The target is a HAD family phosphatase from Anaerococcus, or possibly one domain of it, and the binder is a helical miniprotein of 92 residues.

Target sequence: MKLLFDCDGTILDSMHIWLEPIGKLLDHYNFKPTTEQKGQIEALSFLDTIRWLNKNVCPEKSEEELINYFADTISKAYKNSLMPKIGSCEILRKLKNQGYDMCICSSTDKVHLENALNRLNLINLFDFIQTPDSIGFKKNENGYWQNALDKYNIKAKDAVLFDDALYAIKAAKKLGIKTVGIKDFPYNQNEWEEIKKEADIILDNIKDIDMEKIKNL

Starting binder sequence: EYEFSDEEEEIFEILVDAIREAKEKGVSPSKALMEAFSALESDSDDEQKPAISVFRYGAYQAVEEDLSPEEFLEMMAEFLEEYGEEYGLARQ

This is the structural model for those sequences.
């Protein structure tokens, strides 16, 4: 069984740096996204997020203006200061020592994840880091998940996803990948009831992973 | 028996005050915490980020479980005792 990990909101305490600035921008424009629109935003790469905000929220701003609004704060946080969620480092090292193959499956640009995971001494636990900017598929597309299965040369039933995002759980489930929904309140609180319905298992935190239960799914 | 640092006590007091004020005003404690954490992050250097991160995890859990300030403090002591070393916060 291969372990596919989301990073932001699952391993890293990082959703505040993404959602707070987006939320402030949306409030400034009095824009209230639907649940579907929130899922679309969360599935996007940084550049596609900028394009979405430009098109749907603030058409009078340039892409450059929006890029500058986010880029410095985000880059500095991953490079210098973002911390893992409680217990994440310990469980990831335990799983590696037990012989599990693990990879990162994220929507965040690869350079940011590399900076954070290297600083936290976690990067060598993962066989590869898969992101839209590195493979050319968005995380809500079948091609994204199929790429991970192809790299491991496995069938979907032999993979499990750990993720805090409803859109990712739905997309992975569509291919038959087993799914574990991870709580990350308040950031996924509005979606939590649907995550509980869609995921095969839910956990409050990845520190609570029990591979015997996951193997029996 | 975990002994909180001055920084940790300050963070705790800010969060408890935010939750209390939100409840008194009839507004979302979670939204008040998001604002409090935004201010803490703005006013902090990189050395303070680890403590803020541990408290972020605990504070939202305390709101979800409707913990008293004393119960919240006890939960934070347990988290910091168990995981604080990982964050560079361990006491000797």
């Amino acid at each position: 069984m291969k372990l596919l990990f989301d990073c932001d909101g699952t391993i890293l305490d990082s959703m505040h740096i993404w959602l707070e600035p987006i939320g402030k921008l949306l409030d400034h424009y009095n824009f209230k996204p639907t649940t579907e629109q929130k899922g679309q935003i969360e599935a996007l790469s940084f550049l596609d997020t900028i394009r979405w905000l430009n098109k749907n929220v603030c058409p009078e701003k340039s892409e450059e203006e929006l890029i500058n609004y986010f880029a410095d704060t985000i880059s500095k946080a991953y490079k210098n200061s973002l911390m893992p969620k409680i217990g994440s480092c310990e469980i990831l090292r335990k799983l590696k020592n037990q012989g599990y193959d693990m990879c990162i499956c994220s929507s965040t640009d690869k350079v940011h994840l590399e900076n954070a995971l290297n600083r936290l001494n976690l990067i060598n636990l993962f066989d590869f880091i898969q992101t839209p900017d590195s493979i050319g598929f968005k995380k809500n597309e079948n091609g994204y998940w199929q790429n991970a299965l192809d790299k491991y040369n496995i069938k979907a039933k032999d993979a499990v996803l750990f993720d805090d995002a409803l859109y990712a759980i739905k997309a992975a489930k569509k291919l038959g990948i087993k799914t574990v929904g991870i709580k990350d309140f308040p950031y996924n609180q509005n979606e939590w009831e649907e995550i509980k319905k869609e995921a095969d298992i839910i956990l409050d935190n990845i520190k609570d992973i029990d591979m015997e239960k996951i193997k029996n799914l | 028996e975990y002994e909180f640092s001055d920084e940790e006590e300050e963070i705790f007091e800010i969060l408890v005050d935010a939750i209390r004020e939100a409840k008194e005003k009839g507004v979302s404690p979670s939204k008040a915490l998001m604002e409090a954490f935004s201010a803490l992050e703005s006013d902090s250097d990189d050395e303070q980020k680890p403590a803020i991160s541990v408290f972020r995890y605990g504070a939202y859990q305390a709101v979800e479980e409707d913990l008293s300030p004393e119960e919240f403090l006890e939960m934070m002591a347990e988290f910091l005792e168990e995981y604080g070393e990982e964050y560079g916060l361990a006491r000797q």

The target's site is made largely of loops, including Asp13, the stretch from Met83 to Gly87, and Lys183, Phe185 and Pro186. Nearby helices add His16, Ser81 and Cys89. The binder faces it mainly with helices 3 and 4. All structures and binding effects here are computed, not measured. Every mutant is made from the running best, initially the starting binder, and compared with it.

Binder Val54 (helix 3) and Phe79 (helix 4) both rest against target Ile86, while Asp17 (helix 1) makes no lasting contact. Is D17A/V54I/F79Y expected to be affinity-enhancing or affinity-reducing?

Result: Expected to be enhancing, so this mutant becomes the running best. Ile54 and Tyr79 still meet target Ile86, and Ala17 stays clear of the interface. Slightly larger side chains may enclose the hydrophobic isoleucine better, but no single substitution can be credited.

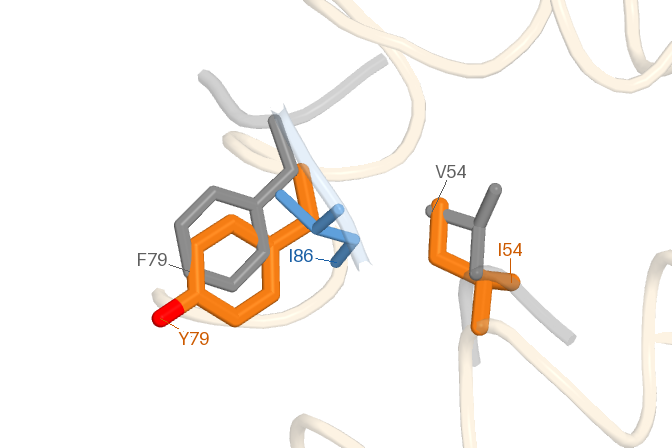
V54I and F79Y beside target Ile86, with old side chains in gray, new ones in orange and target residues in blue. Throughout, dashed lines are the polar contacts of just the one model drawn; some don't hold up in repeat predictions, and the text doesn't count them.

Binder Glu41 (helix 2) grazes target His16 and Glu20, and Tyr60 (helix 3) lies against target Pro186. In which direction is E41Q/Y60L predicted to shift affinity?

Result: Downward; affinity likely drops sharply. Gln41 remains marginal, and Leu60 only brushes target Phe185. Binder Arg56 also loses its packing with target Asp13, and Glu64 with target Lys183 and Phe185. Aromatic rings sit well against proline, so losing the tyrosine is a plausible cause.

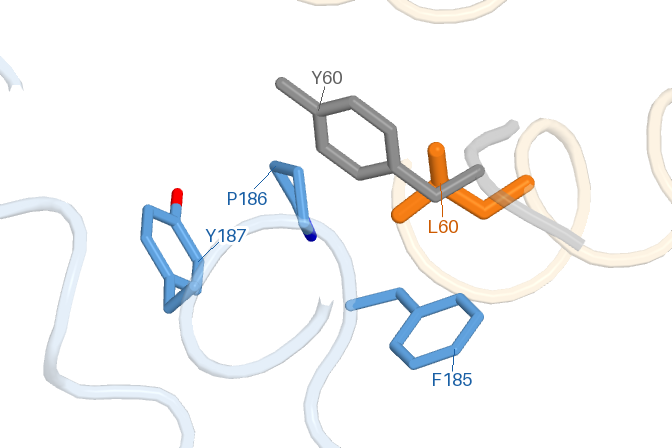
Y60L with target Phe185, Pro186 and Tyr187.

Binder Ser53 (helix 3) hydrogen-bonds to target Asp13 and touches Met83, while Tyr60 again starts against target Pro186. Is S53K/Y60H predicted to be a poorer binder than the running best?

Result: Yes, a far poorer one in the prediction, which cannot place it reliably on the target. Lysine might complement an aspartate in charge, yet it may be too long for the space serine occupies. Histidine also offers the proline a smaller, more polar ring. Either could be responsible.

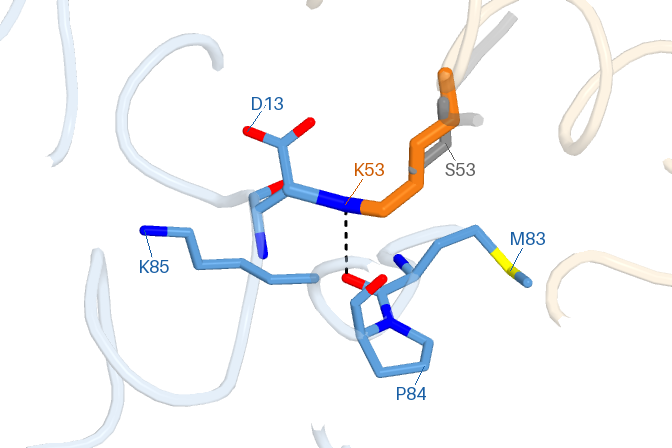
S53K with target Asp13, Met83, Pro84 and Lys85.

On helix 3, binder Lys49 touches target Ser81, and Tyr57 contacts target Ile86 and hydrogen-bonds to Asn205. Binder Glu86 (helix 4) touches target Cys89. Give a verdict on K49Q/Y57F/E86D: is predicted binding tighter, looser or the same?

Result: Much looser, as modelled. Gln49 and Phe57 keep their packing partners, but without a hydroxyl Phe57 cannot bond to target Asn205. Asp86 gives up target Cys89 and lies near the like-charged Glu90. Binder Ile54 and Glu64 also lose packing with target Ile86 and Lys183, respectively. Several losses may add up here.

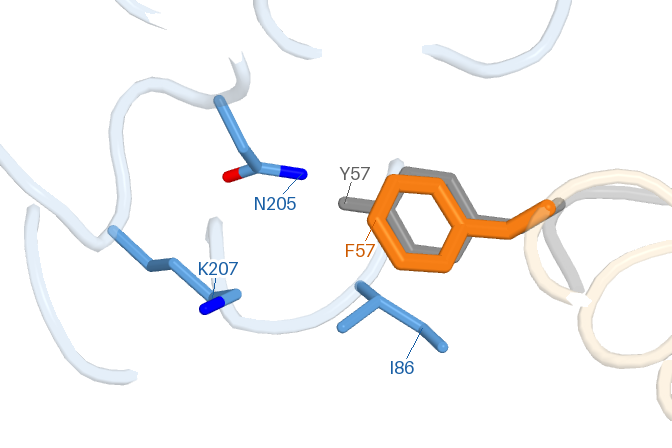
Y57F with target Ile86, Asn205 and Lys207.

Y57Q replaces the same binder tyrosine, with its ring against target Ile86 and its hydrogen bond to Asn205. Assuming this mutant were built, would it be expected to beat the running best at binding?

Result: Most likely, yes, and it becomes the running best. Gln57 fits against target Asp13, Lys85 and Ile86, and hydrogen-bonds to the backbone of Pro84 and Ile86. A glutamine amide can both donate and accept hydrogen bonds, which suits an exposed loop backbone. That apparently outweighs losing the Asn205 bond and binder Arg56's packing with target Asp13.

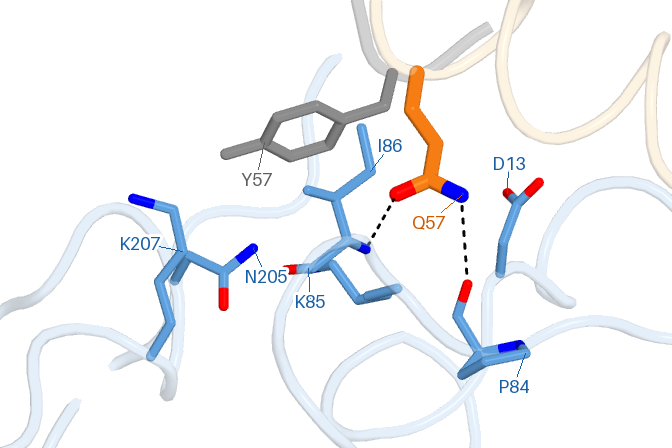
Y57Q with target Asp13, Pro84, Lys85, Ile86 and Asn205.

Binder Ser53 bonds to target Asp13 beside Met83, while binder Ile54 and Tyr79 flank target Ile86. Is S53Y/I54W/Y79W expected to enhance or reduce affinity?

Result: Expected to reduce it greatly. The new rings do find partners on the target: Tyr53 meets Ser81 and Met83, Trp54 meets Met83 and Ile86, and Trp79 meets Ile86. However, the Asp13 hydrogen bond disappears. So do the contacts of binder Pro50 with target Met83 and Gln57 with target Ile86, and Tyr87's bond to the target Pro84 backbone. The added bulk probably pushes neighbours out of place, and a new bond from binder Arg56 to target Tyr187 does not compensate.

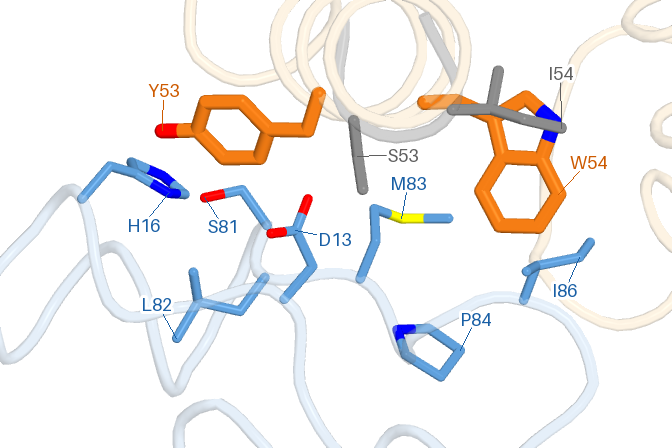
S53Y and I54W with target Asp13, Ser81, Met83 and Ile86.

Binder Met34 (helix 2) touches target Pro186, Gln57 bonds to the target loop backbone, and Glu86 touches target Cys89. Predict the direction in which M34F/Q57D/E86V shifts affinity.

Result: Downward; affinity likely falls a long way. Phe34 meets target Tyr187 instead, and Val86 scarcely reaches target Cys89. Asp57 keeps the contact with target Ile86 but loses the backbone bonds. Aspartate is shorter than glutamine and its charged side chain cannot donate a hydrogen bond, making it a likely contributor.

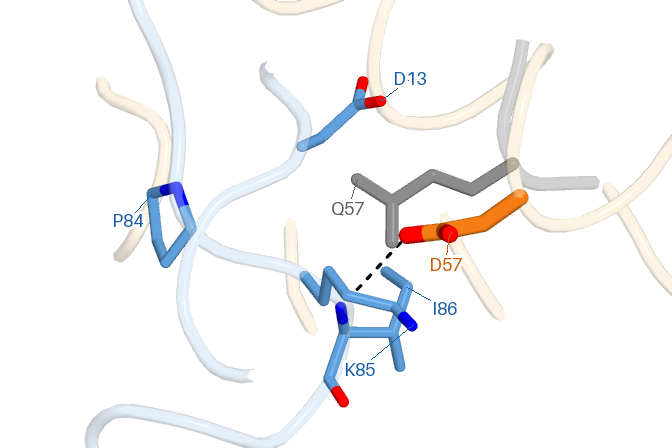
Q57D with target Asp13, Pro84, Lys85 and Ile86.

Binder Ser42 sits in a loop and has no persistent contact with the target. Is S42A predicted to be a poorer binder than the running best?

Result: No, a roughly equivalent binder is predicted, and the substitution is not kept. Ala42 makes no contact either, so the hydroxyl presumably contributes little.

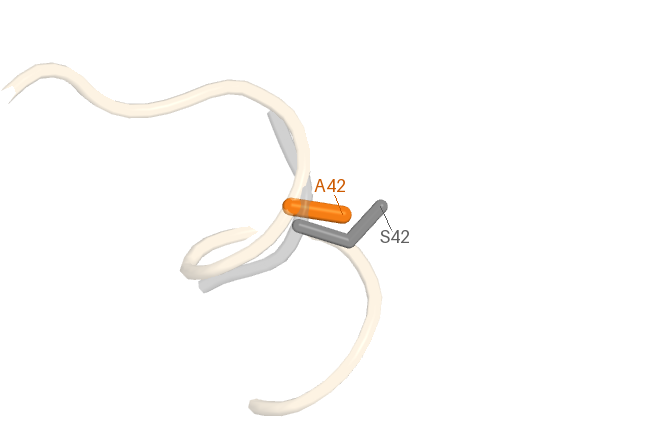
S42A, with no target residue close enough to be drawn.

Binder Ser30 (helix 2) skims target Pro186 and Gln189, and Gln57 bonds to the backbone of target Pro84 and Ile86. What is the verdict on S30A/Q57Y: tighter, looser or the same predicted binding?

Result: Looser, by prediction. Ala30 has no steady partner, and Tyr57 touches target Ile86 without the backbone bonds, although binder Arg56 regains its packing with target Asp13. Since Y57Q alone helped, reversing it probably explains the decline.

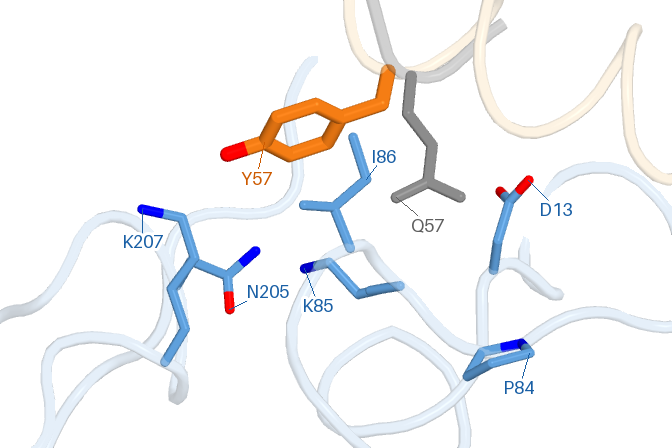
Q57Y with target Asp13, Pro84, Lys85 and Ile86.

Binder Tyr87 (helix 4) rests on target Met83 and hydrogen-bonds to the Pro84 backbone. If Y87W were built, would it be expected to outbind the running best?

Result: Probably not; they'd be about even, so tyrosine stays. Trp87 covers target Met83 and Pro84 without that bond. Nearby, binder Tyr83 trades packing on target Gly87 for a backbone hydrogen bond, while Ile54 loses target Ile86 and Glu86 loses target Cys89. The gains and losses seem to cancel.

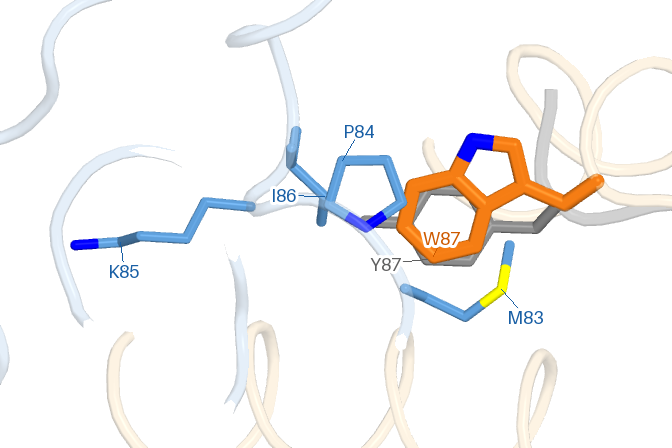
Y87W with target Met83, Pro84, Lys85 and Ile86.

Binder Glu3 lies in a loop with no regular target contact, and Tyr87 touches target Met83 and bonds to the Pro84 backbone. Is E3N/Y87F expected to be affinity-enhancing or affinity-reducing?

Result: Expected to be neither, and the running best is unchanged. Asn3 stays out of contact, and Phe87 lies against target Met83 and Pro84. Together with the tryptophan mutant, this suggests that the ring matters more than the hydroxyl.

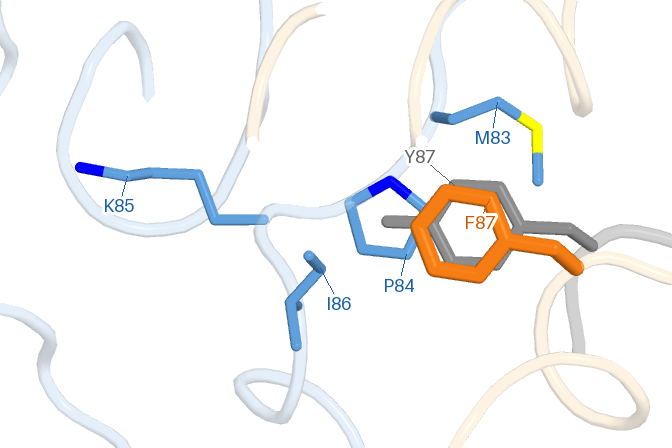
Y87F with target Met83, Pro84, Lys85 and Ile86.

On helix 3, binder Pro50 touches target Met83, while Glu64 contacts target Phe185 and forms a salt bridge with Lys183. Which way is P50Q/E64S predicted to move affinity?

Result: Upward; affinity likely rises, and this mutant is the new running best. Gln50 keeps target Met83, adds Ser81 and hydrogen-bonds to the Asn80 backbone. Ser64 gives up the salt bridge and only grazes its former partners. Binder Asp46 now reaches target Asn80 and Ser30 settles against target Pro186, though Glu65 nears the like-charged target Asp204 and Glu86 leaves target Cys89. Glutamine's reach and its better fit than proline within a helix may explain the gain, but neither substitution was tried alone.

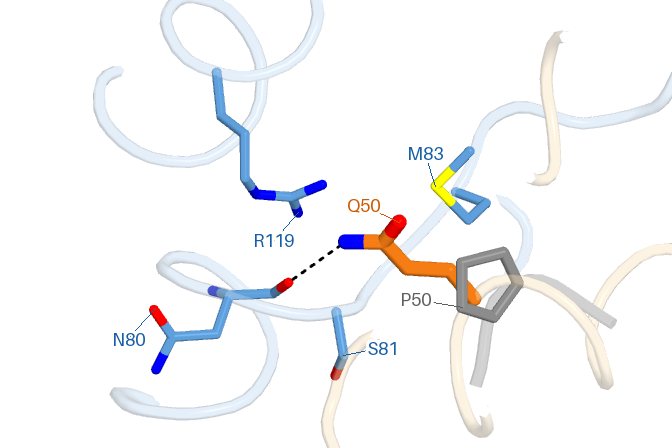
P50Q with target Asn80, Ser81, Met83 and Arg119.

Binder Arg56 (helix 3) forms a salt bridge with target Asp13 and a hydrogen bond with His16. Binder Tyr87 covers target Met83 and Pro84 and bonds to the latter's backbone. Is R56I/Y87Q a poorer binder than the running best in the prediction?

Result: Yes, it is predicted to be far poorer, with no dependable bound arrangement. Isoleucine cannot supply arginine's charge or hydrogen bonds, and glutamine lacks a ring for the hydrophobic patch. Both losses could matter, and their shares cannot be separated.

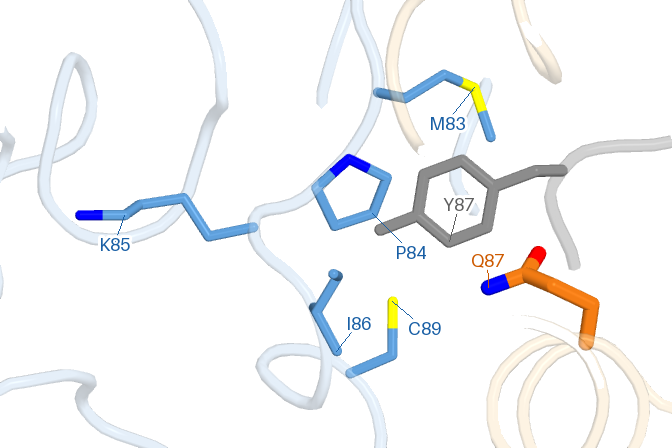
Y87Q, laid onto the earlier design's pose, with target Met83, Pro84, Ile86 and Cys89.

Binder Ser30 now sits against target Pro186. Give a verdict on S30D: is modelled binding tighter, looser or the same?

Result: About the same, as modelled, so serine is retained. Asp30 keeps the contact with target Pro186, and its charge apparently finds nothing to help or hinder it.

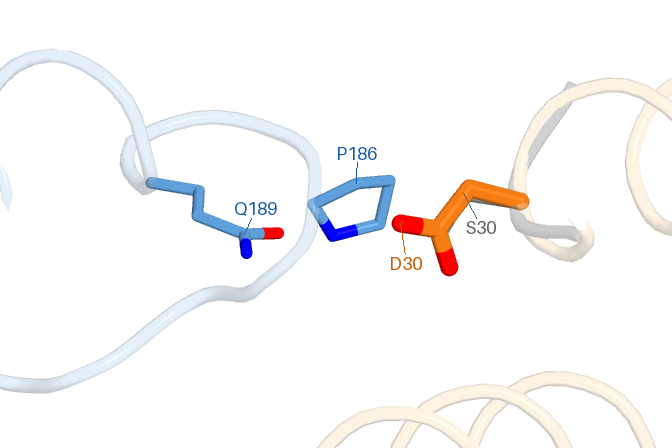
S30D with target Pro186 and Gln189.

Binder Tyr87 still lies over target Met83 and Pro84, bonded to the Pro84 backbone. Assuming Y87I were built, would it be expected to bind better than the running best?

Result: Probably not; it would fall short. Ile87 touches the same target residues but forms no hydrogen bond. Binder Tyr83 loses target Gly87, and Glu86 approaches the like-charged target Glu90, although Glu65 moves away from target Asp204. Because phenylalanine and tryptophan were tolerated without the bond, the likelier cause is the loss of a broad, flat ring.

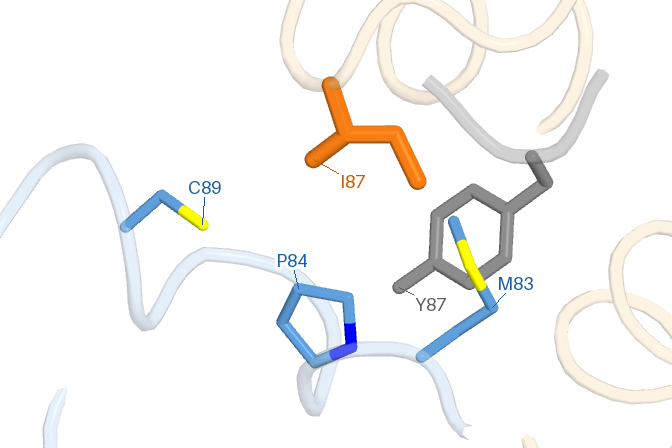
Y87I with target Met83, Pro84 and Cys89, the old binder laid onto the new pose.

The overall best design carries D17A/P50Q/V54I/Y57Q/E64S/F79Y. It is predicted to bind far better than the starting binder, and its interface is modelled with confidence.

Final binder sequence: EYEFSDEEEEIFEILVAAIREAKEKGVSPSKALMEAFSALESDSDDEQKQAISIFRQGAYQAVSEDLSPEEFLEMMAEYLEEYGEEYGLARQ

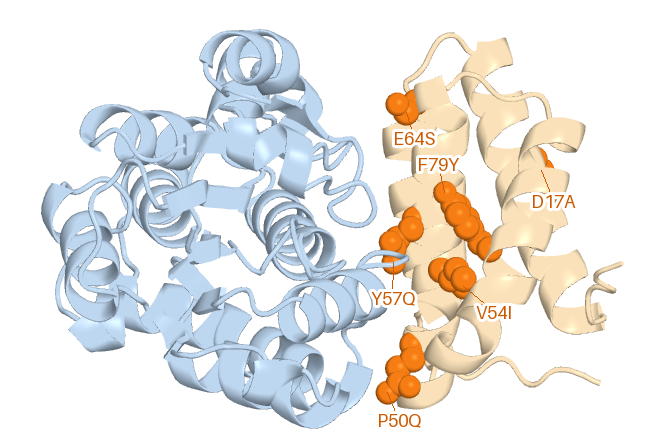
The whole final complex, with the target in pale blue, the binder in pale orange and side chains that differ from the start as orange spheres.

The predictions favor a binder that grips the target loop from Met83 to Gly87 through both packing and backbone hydrogen bonds. The clearest preferences are glutamine at binder position 57, bonding to that backbone, and an aromatic ring at binder position 87, over target Met83 and Pro84. Binder Ile54, Tyr79 and Tyr83 surround target Ile86, and Gln50 extends the interface to target Asn80.

On evidence from combined substitutions, the predictions also favor keeping a small polar Ser53 and a positive Arg56 facing target Asp13, and Tyr60 against target Pro186. Binder positions 3, 30 and 42 tolerate some change, and the salt bridge from position 64 appears dispensable. The choices to avoid are isoleucine at 87 and, less certainly, aromatics or aspartate at 57, long or bulky side chains at 53, and tryptophans crowded around target Ile86.